# Tuning a minibinder against a bacterial nucleotidyltransferase domain

The starting design was a helical minibinder of 92 residues, set against a bacterial nucleotidyltransferase domain-containing protein.

Target sequence: MDKQQAINLVRRYADVIRGQFPVRKVVLFGSYAHDTAHEYSDIDVAVLVEHIEGDLLDLEATLFRLGRGVDYRIEPVLREEGHDPSGLTAEILRTGHVVYSAV

Starting binder: QSFYDKLSPKERKELEKRAKKVFKKLKEEGASDEEIDDIIVFVLKKMAKEKGKNSKEALSIALSLLERIKGNEKYKFDYDKVENKLKRYYEQ

Predicted starting complex, target first:
Amino acid sequence: MDKQQAINLVRRYADVIRGQFPVRKVVLFGSYAHDTAHEYSDIDVAVLVEHIEGDLLDLEATLFRLGRGVDYRIEPVLREEGHDPSGLTAEILRTGHVVYSAV
Amino acid sequence: QSFYDKLSPKERKELEKRAKKVFKKLKEEGASDEEIDDIIVFVLKKMAKEKGKNSKEALSIALSLLERIKGNEKYKFDYDKVENKLKRYYEQ
């Protein structure tokens, strides 16, 4: 699977999760974003919301379950837009591929 | 012997409780028996990453947690499949 195919899967994933999460952005990052993916690589997806409401592990597990309906390789991380003390979200946005952005 | 056993009793109890709570909630939300194997792998990887400094420690934690949830008949899953996926993930 190449990068464009991964982008298409992540776009479908964004459509699925928008019904249940207040999504601001969906970003493809990691090996598929850098064209370094191999046969066993996950499709790394950052889901950015304005505020995380609830338990992070529960919410990420729900995002993972929803991803199985699209492609079982999808591995989500849930990030809060505007609160990024580690700088990880900024790095994902800098090096990743924004697939969906809310208005 | 295992890195999991070096965690405090409080830490081990909290990890086990947290894993069981997540799996219960996902079943209540409609996760199928066919989905549950991969969900267990995902959750255990996330929890192990929080505590293990490297792949060897993370694998030890993930496998120990898996063994502790093994007897939970509420979460019918293929133990050998999950164990093999975790080992393959950390041994790449």
């Amino acid at each position: 699977m190449d990068k464009q195919q991964a982008i298409n899967l992540v776009r479908r994933y964004a459509d699925v999760i928008r019904g249940q999460f207040p999504v601001r952005k969906v970003v493809l990052f990691g090996s598929y974003a850098h064209d370094t993916a191999h046969e066993y690589s996950d499709i790394d997806v950052a889901v950015l919301v304005e505020h995380i409401e609830g338990d992070l592990l529960d919410l990420e597990a729900t995002l993972f379950r929803l991803g199985r309906g699209v492609d079982y390789r999808i591995e989500p991380v849930l990030r809060e837009e505007g609160h990024d003390p580690s700088g990880l979200t900024a790095e994902i946005l800098r090096t990743g591929h924004v697939v969906y952005s809310a208005v | 012997q295992s890195f999991y056993d070096k965690l405090s009793p409080k830490e081990r109890k909290e990890l086990e409780k947290r894993a069981k709570k997540v799996f219960k909630k996902l079943k209540e939300e409609g996760a199928s028996d066919e989905e549950i194997d991969d969900i267990i792998v995902f959750v255990l990887k996330k929890m192990a990453k929080e505590k293990g400094k490297n792949s060897k420690e993370a694998l030890s934690i993930a496998l120990s947690l898996l063994e502790r949830i093994k007897g939970n008949e509420k979460y019918k899953f293929d133990y050998d499949k999950v164990e093999n996926k975790l080992k393959r993930y950390y041994e790449q």

The binder's first two helices lay across a helical stretch of the target running from Leu57 to Arg68. The second also reached the target's Asp42, in a loop, and Glu75 and Pro76, on a strand. Nonpolar contacts gathered around the target's Leu57, Ala61 and Phe64, with salt bridges alongside.

The structures and binding effects described here are a prediction model's best guesses, and none was measured. Each candidate was made from the best design so far, called the parent, and compared with it. All substitutions are in the binder.

## D38T

Asp38, in the second helix, lay against the target's Phe64 and Arg68 and formed a salt bridge with the arginine. With threonine there, predicted binding was greatly reduced, and the complex could not be modelled reliably. Threonine lacks the charge, and its branching near the backbone suits helices poorly, so both may have mattered.

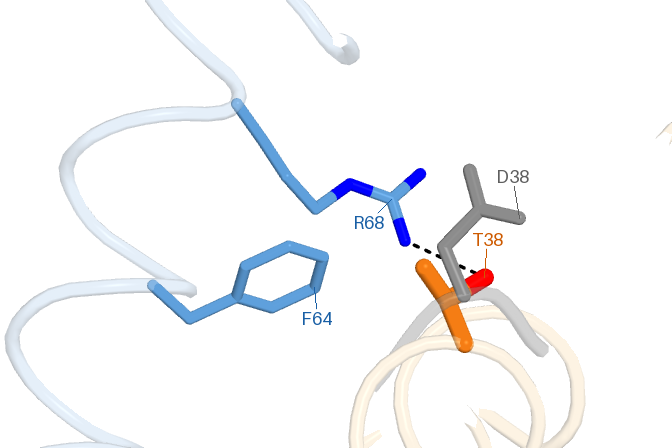
D38T beside the target's Phe64 and Arg68, with the old side chain in gray, the new one in orange and target residues in blue. The close-ups each come from a single predicted structure, whose polar contacts are dashed; the description keeps to bonds found in a majority of the models.

## K25P and E35M

Lys25, in the first helix, paired with the target's Asp58, while Glu35, in the second, rested on its Arg68. Replacing both had a strongly negative predicted effect, leaving no dependable binding position. Proline disrupts helices and methionine removes a negative charge near the target's arginines, but their shares cannot be separated here.

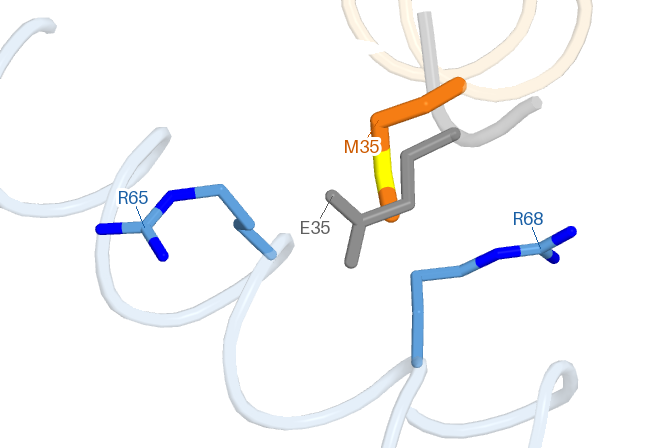
E35M with the target's Arg65 and Arg68.

## D38G

This candidate removed the Asp38 side chain, which had touched the target's Phe64 and Arg68. Computed binding went down, though less steeply than with threonine. Gly38 only grazed those residues and the salt bridge was gone. Both replacements lost the charge, which suggests that it matters.

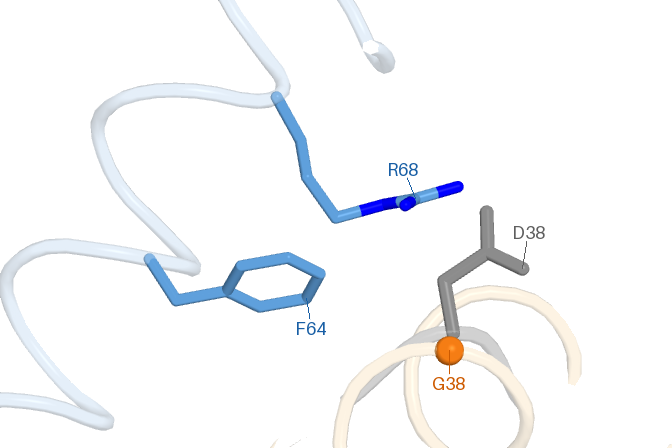
D38G with the target's Phe64 and Arg68.

## F42P and M47K

The second helix's Phe42 nestled among the target's Glu60, Ala61, Phe64, Glu75 and Pro76, and its Met47 touched Leu57. The pair of substitutions was predicted to weaken binding sharply, and no convincing complex emerged. Either could be responsible: proline removes a central aromatic ring and strains the helix, while lysine brings charge to a nonpolar contact.

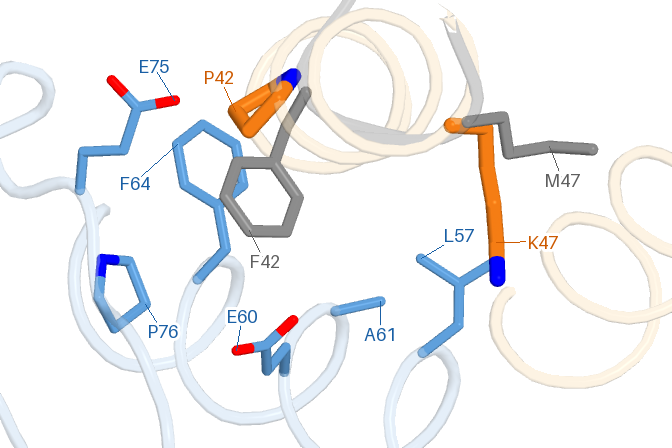
F42P and M47K, laid onto the parent's pose, with the target's Leu57, Glu60, Ala61, Phe64, Glu75 and Pro76.

## V22N

Val22, in the first helix, sat against the target's Leu57. The asparagine candidate was predicted to bind more weakly. Asn22 made a hydrogen bond to the target's Asp58 but left Leu57, and the polar contact apparently did not repay the lost packing.

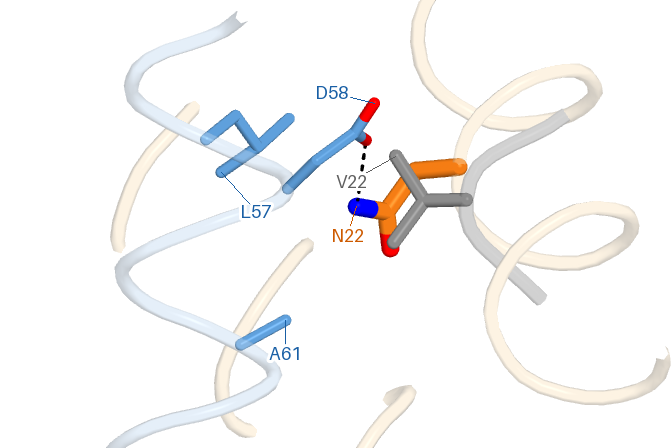
V22N with the target's Leu57, Asp58 and Ala61.

## I39A

Ile39, in the second helix, leaned on the target's Phe64 and Arg65. When it became alanine, computed binding fell a long way and the binder's placement became uncertain. A methyl group probably cannot fill the space isoleucine occupied against the aromatic ring.

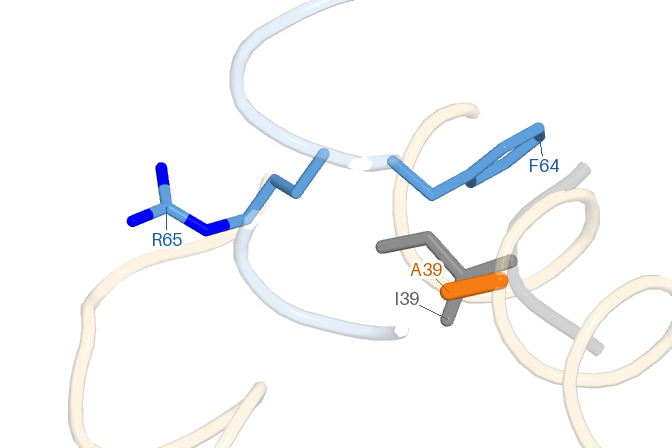
I39A with the target's Phe64 and Arg65.

## V22A and K25L

These substitutions replaced Val22, which touched the target's Leu57, and Lys25, the partner of its Asp58. The predicted effect was strongly negative, with no trustworthy arrangement of the two chains. Less nonpolar bulk and a missing charge pair are both plausible causes.

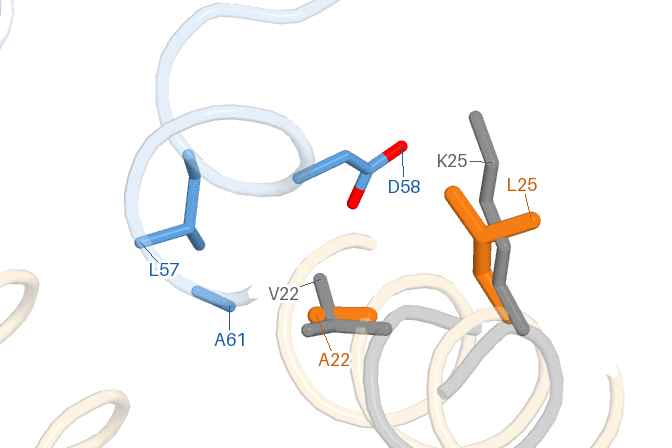
V22A and K25L with the target's Leu57, Asp58 and Ala61.

## K46Y

Lys46, in the second helix, lay along the target's Leu57 and Glu60, formed a salt bridge with Glu60 and donated a hydrogen bond to the Pro76 backbone. Tyrosine was predicted to weaken binding greatly, and the binder found no well-defined position. A stiff, neutral ring is unlikely to replace a flexible chain whose charged tip reaches both an acid and a backbone carbonyl.

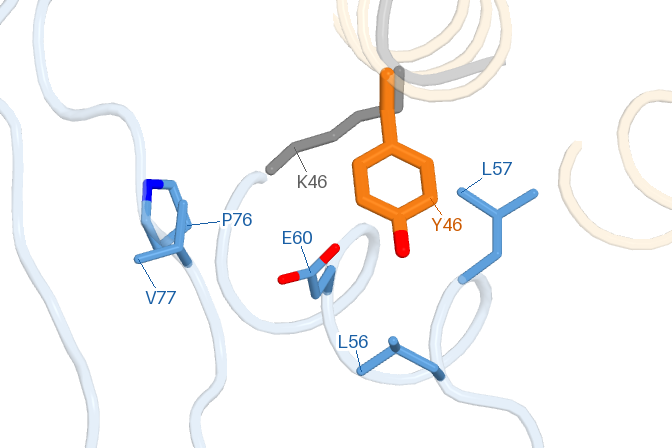
K46Y with the target's Leu56, Leu57, Glu60, Pro76 and Val77.

## K25P and L26M

In the first helix, Lys25 bridged to the target's Asp58 and Leu26 touched its Ala61. With both replaced, predicted binding was reduced. Met26 kept Ala61 and reached Arg65, while Pro25 made no lasting target contact. The lost bridge or a strained helix may have outweighed the added packing. The complex held despite Pro25, so proline alone may not explain the larger predicted loss with K25P and E35M.

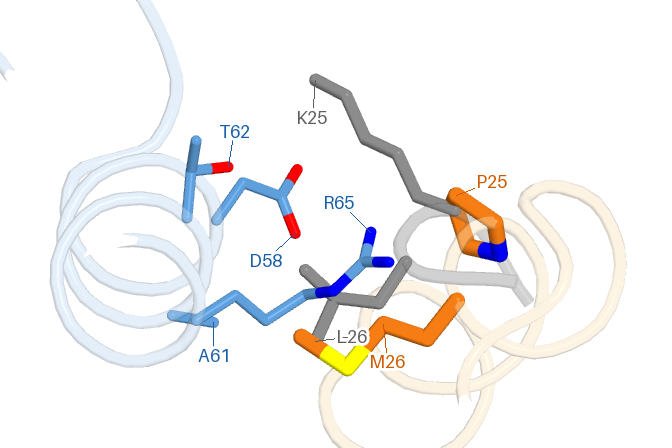
L26M and K25P with the target's Asp58, Ala61, Thr62 and Arg65.

## R18W

Arg18, in the first helix, rested on the target's Leu57. Computed binding went down with tryptophan in its place. Trp18 touched Leu57 and Ala61 and hydrogen-bonded to Asp58, but the binder's Val22 lost Leu57, Phe42 lost Ala61, and Leu26 shifted from Ala61 to Arg65. The large ring seems to have made its contacts at its neighbors' expense.

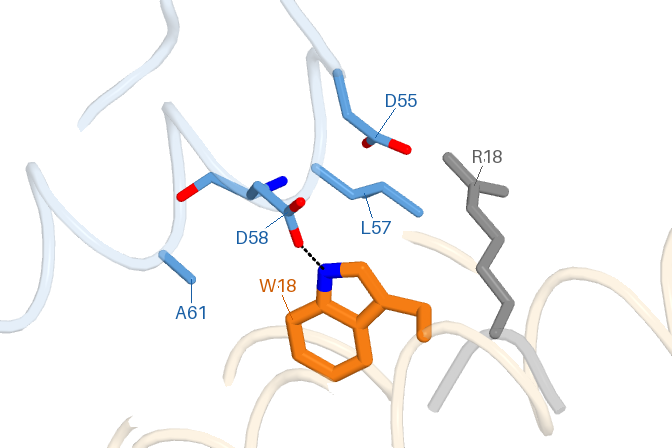
R18W with the target's Asp55, Leu57, Asp58 and Ala61.

## L26N

Leu26, which contacted the target's Ala61, became asparagine. Predicted binding was essentially unchanged. Asn26 traded that packing for a hydrogen bond to the target's Arg65, suggesting that this position can serve either role. The parent was kept.

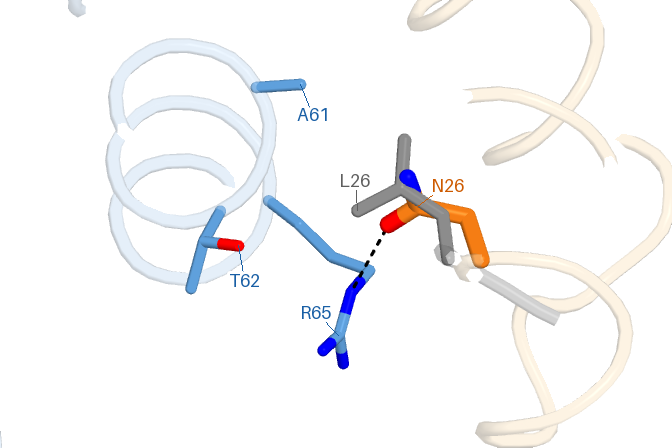
L26N with the target's Ala61, Thr62 and Arg65.

## R18F and K25R

Arg18 had touched the target's Leu57, and Lys25 had paired with its Asp58. The candidate replacing both was predicted to bind far more weakly and could not be placed reliably. Arginine preserves the charge at 25, and tryptophan had already fared poorly at 18, so the ring is a suspect, although neither change was tested alone.

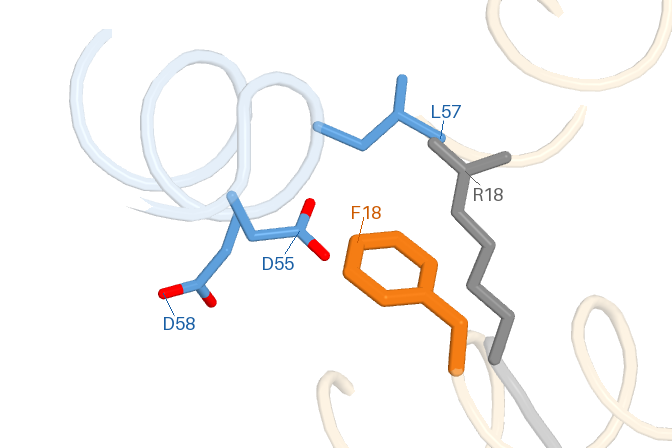
R18F with the target's Asp55, Leu57 and Asp58.

## A31L and V43W

Ala31, in the loop between the first two helices, just brushed the target's Arg65, and Val43, in the second helix, contacted its Leu57. Enlarging both sent computed binding steeply down, leaving the complex unresolved. Crowding is a reasonable guess, though either site could be the source.

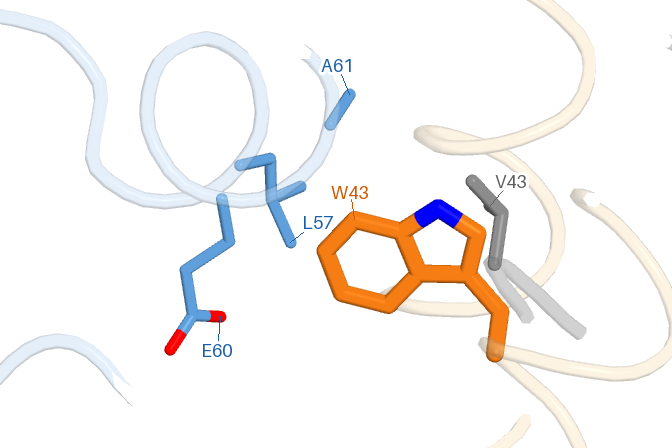
V43W with the target's Leu57, Glu60 and Ala61.

## I36M

Ile36, in the second helix, had no consistent contact with the target. With methionine, predicted binding was greatly improved, and this candidate became the parent.

Met36 also stayed clear of the target. However, the backbones of the binder's Glu29 and Gly30 now hydrogen-bonded to the target's Arg65, and Glu35 formed a salt bridge with it. The flexible, unbranched methionine may have let the helices and their connecting loop settle around that arginine.

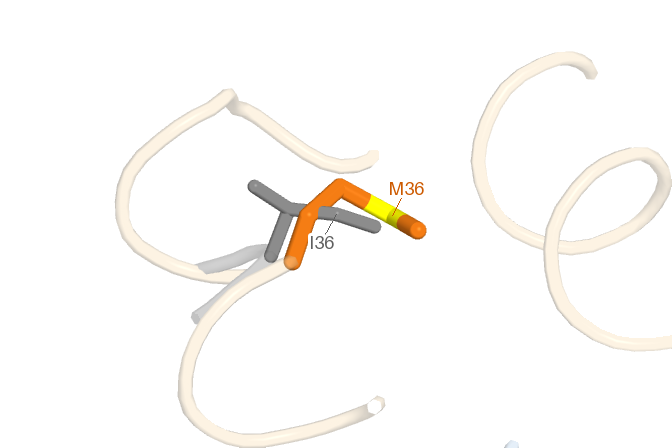
I36M, with no target residue close enough to be drawn.

## A31E and F42L

In the new parent, Ala31 sat against the target's Arg65, and Phe42 still lay among its Glu60, Ala61, Phe64, Glu75 and Pro76. The predicted effect of replacing both was strongly negative, and no credible complex remained. Leucine may underfill the ring's site, or glutamate may disturb the loop despite its complementary charge.

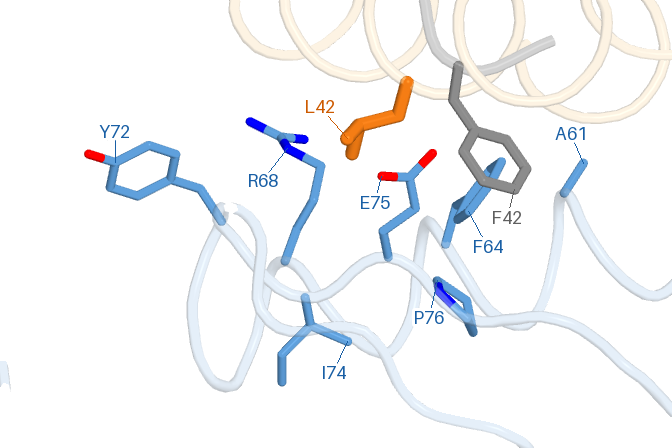
F42L with the target's Ala61, Phe64, Arg68, Tyr72, Ile74, Glu75 and Pro76.

## V22T

Val22, still against the target's Leu57, became the similarly shaped threonine. This was predicted to strengthen binding, and it was carried forward with I36M.

Thr22 kept Leu57 and added a hydrogen bond to the target's Asp58, apparently supplying the polar contact without the packing loss seen with asparagine. The binder's Lys21 took over the Asp58 salt bridge from Lys25, Glu29 gained a hydrogen bond to the target's Thr62, and Arg18 left Leu57.

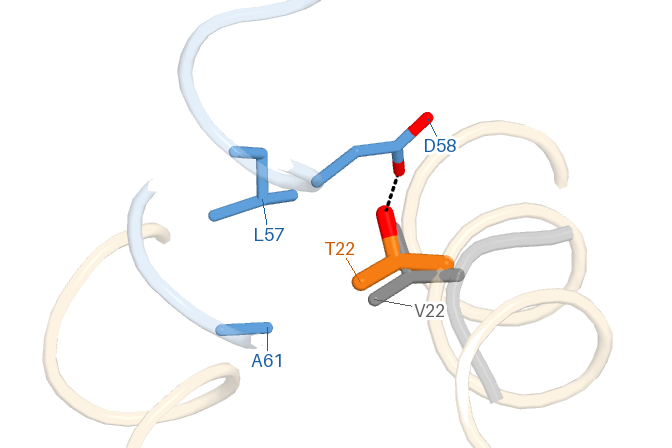
V22T with the target's Leu57, Asp58 and Ala61.

## T22Y and R88K

Thr22 engaged the target's Leu57 and Asp58, whereas Arg88, in the fourth helix, had no regular target contact. With both substitutions, predicted binding was much reduced.

Tyr22 touched the target's Asp55, Leu57 and Asp58 and hydrogen-bonded to Asp55, while Lys88 skimmed its Tyr40. The Asp58 bridge passed from Lys21 back to Lys25, and Lys46 gained contact with Leu57, but Leu26 lost the target's Arg65 and Glu29 lost Thr62. The ring may have displaced the first helix, though R88K cannot be excluded.

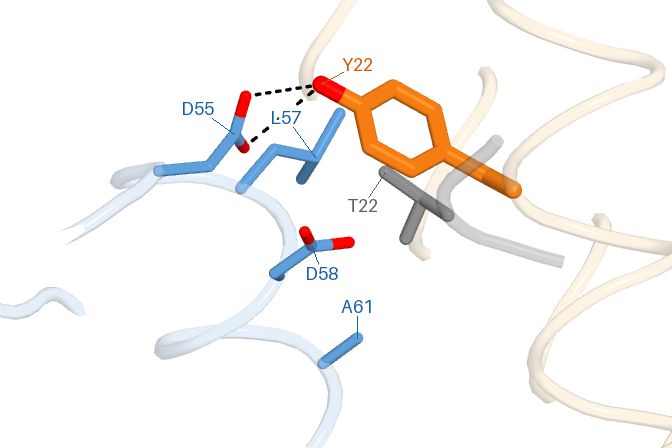
T22Y with the target's Asp55, Leu57, Asp58 and Ala61.

## M47L and A58G

Met47 touched the target's Leu57, while the binder's Ala58, in its third helix, had no persistent target contact. Computed binding went up with the pair, and both were kept.

Leu47 stayed on Leu57, Gly58 remained off the interface, and Lys46 regained a contact with Leu57 that the parent lacked. Leucine may fit this patch more snugly, but glycine could also have contributed by adjusting the fold.

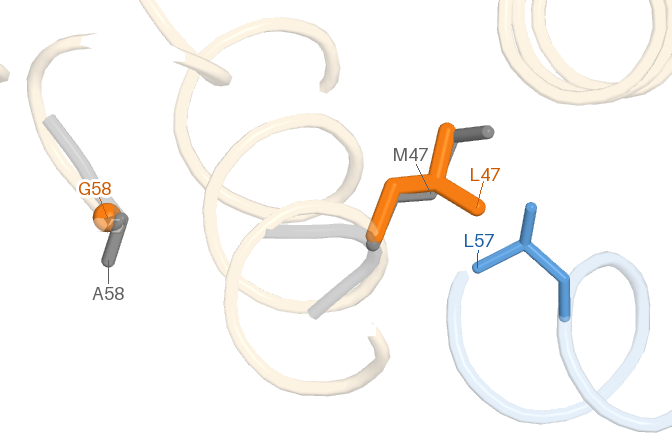
M47L and A58G with the target's Leu57.

## The final design

The best design carried V22T, I36M, M47L and A58G. It was predicted to bind far more tightly than the start, with a confidently modelled interface.

Final binder: QSFYDKLSPKERKELEKRAKKTFKKLKEEGASDEEMDDIIVFVLKKLAKEKGKNSKEGLSIALSLLERIKGNEKYKFDYDKVENKLKRYYEQ

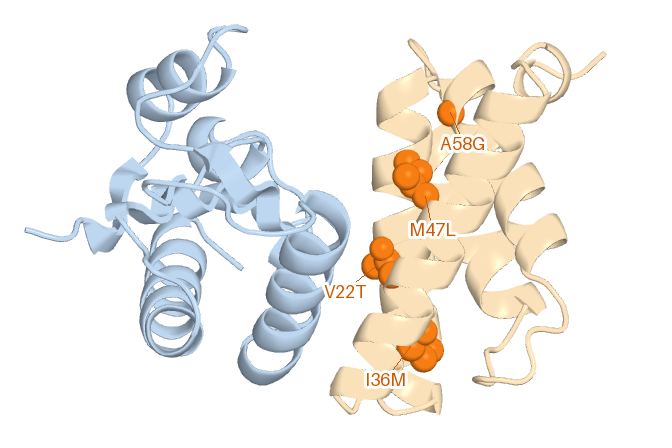
The whole final complex, with the target in pale blue, the binder in pale orange and side chains that differ from the start as orange spheres.

## What this target wants

The predictions favor a nonpolar center on the binder's second helix, with a substantial aliphatic side chain at 39 and phenylalanine at 42 against the target's Phe64, though Phe42 was only changed in pairs. Around the target's Leu57, they favor modest side chains: Val43, Leu47 and a threonine at 22 that also reaches the target's Asp58.

At the edges, they favor complementary charges: Asp38 for the target's Arg68, Lys46 for its Glu60 and Pro76 backbone, and a first-helix lysine for its Asp58. The target's Arg65 was best accommodated by the binder's Glu35 and the backbone at 29 and 30, an arrangement that appeared with methionine at 36, away from the interface. Position 26 tolerated leucine or asparagine.

The predictions argue against removing the charge at 38 or 46 and against shrinking Ile39. They also disfavor proline in the contact helices and new aromatic rings around the target's Leu57, although much of that evidence came from paired substitutions.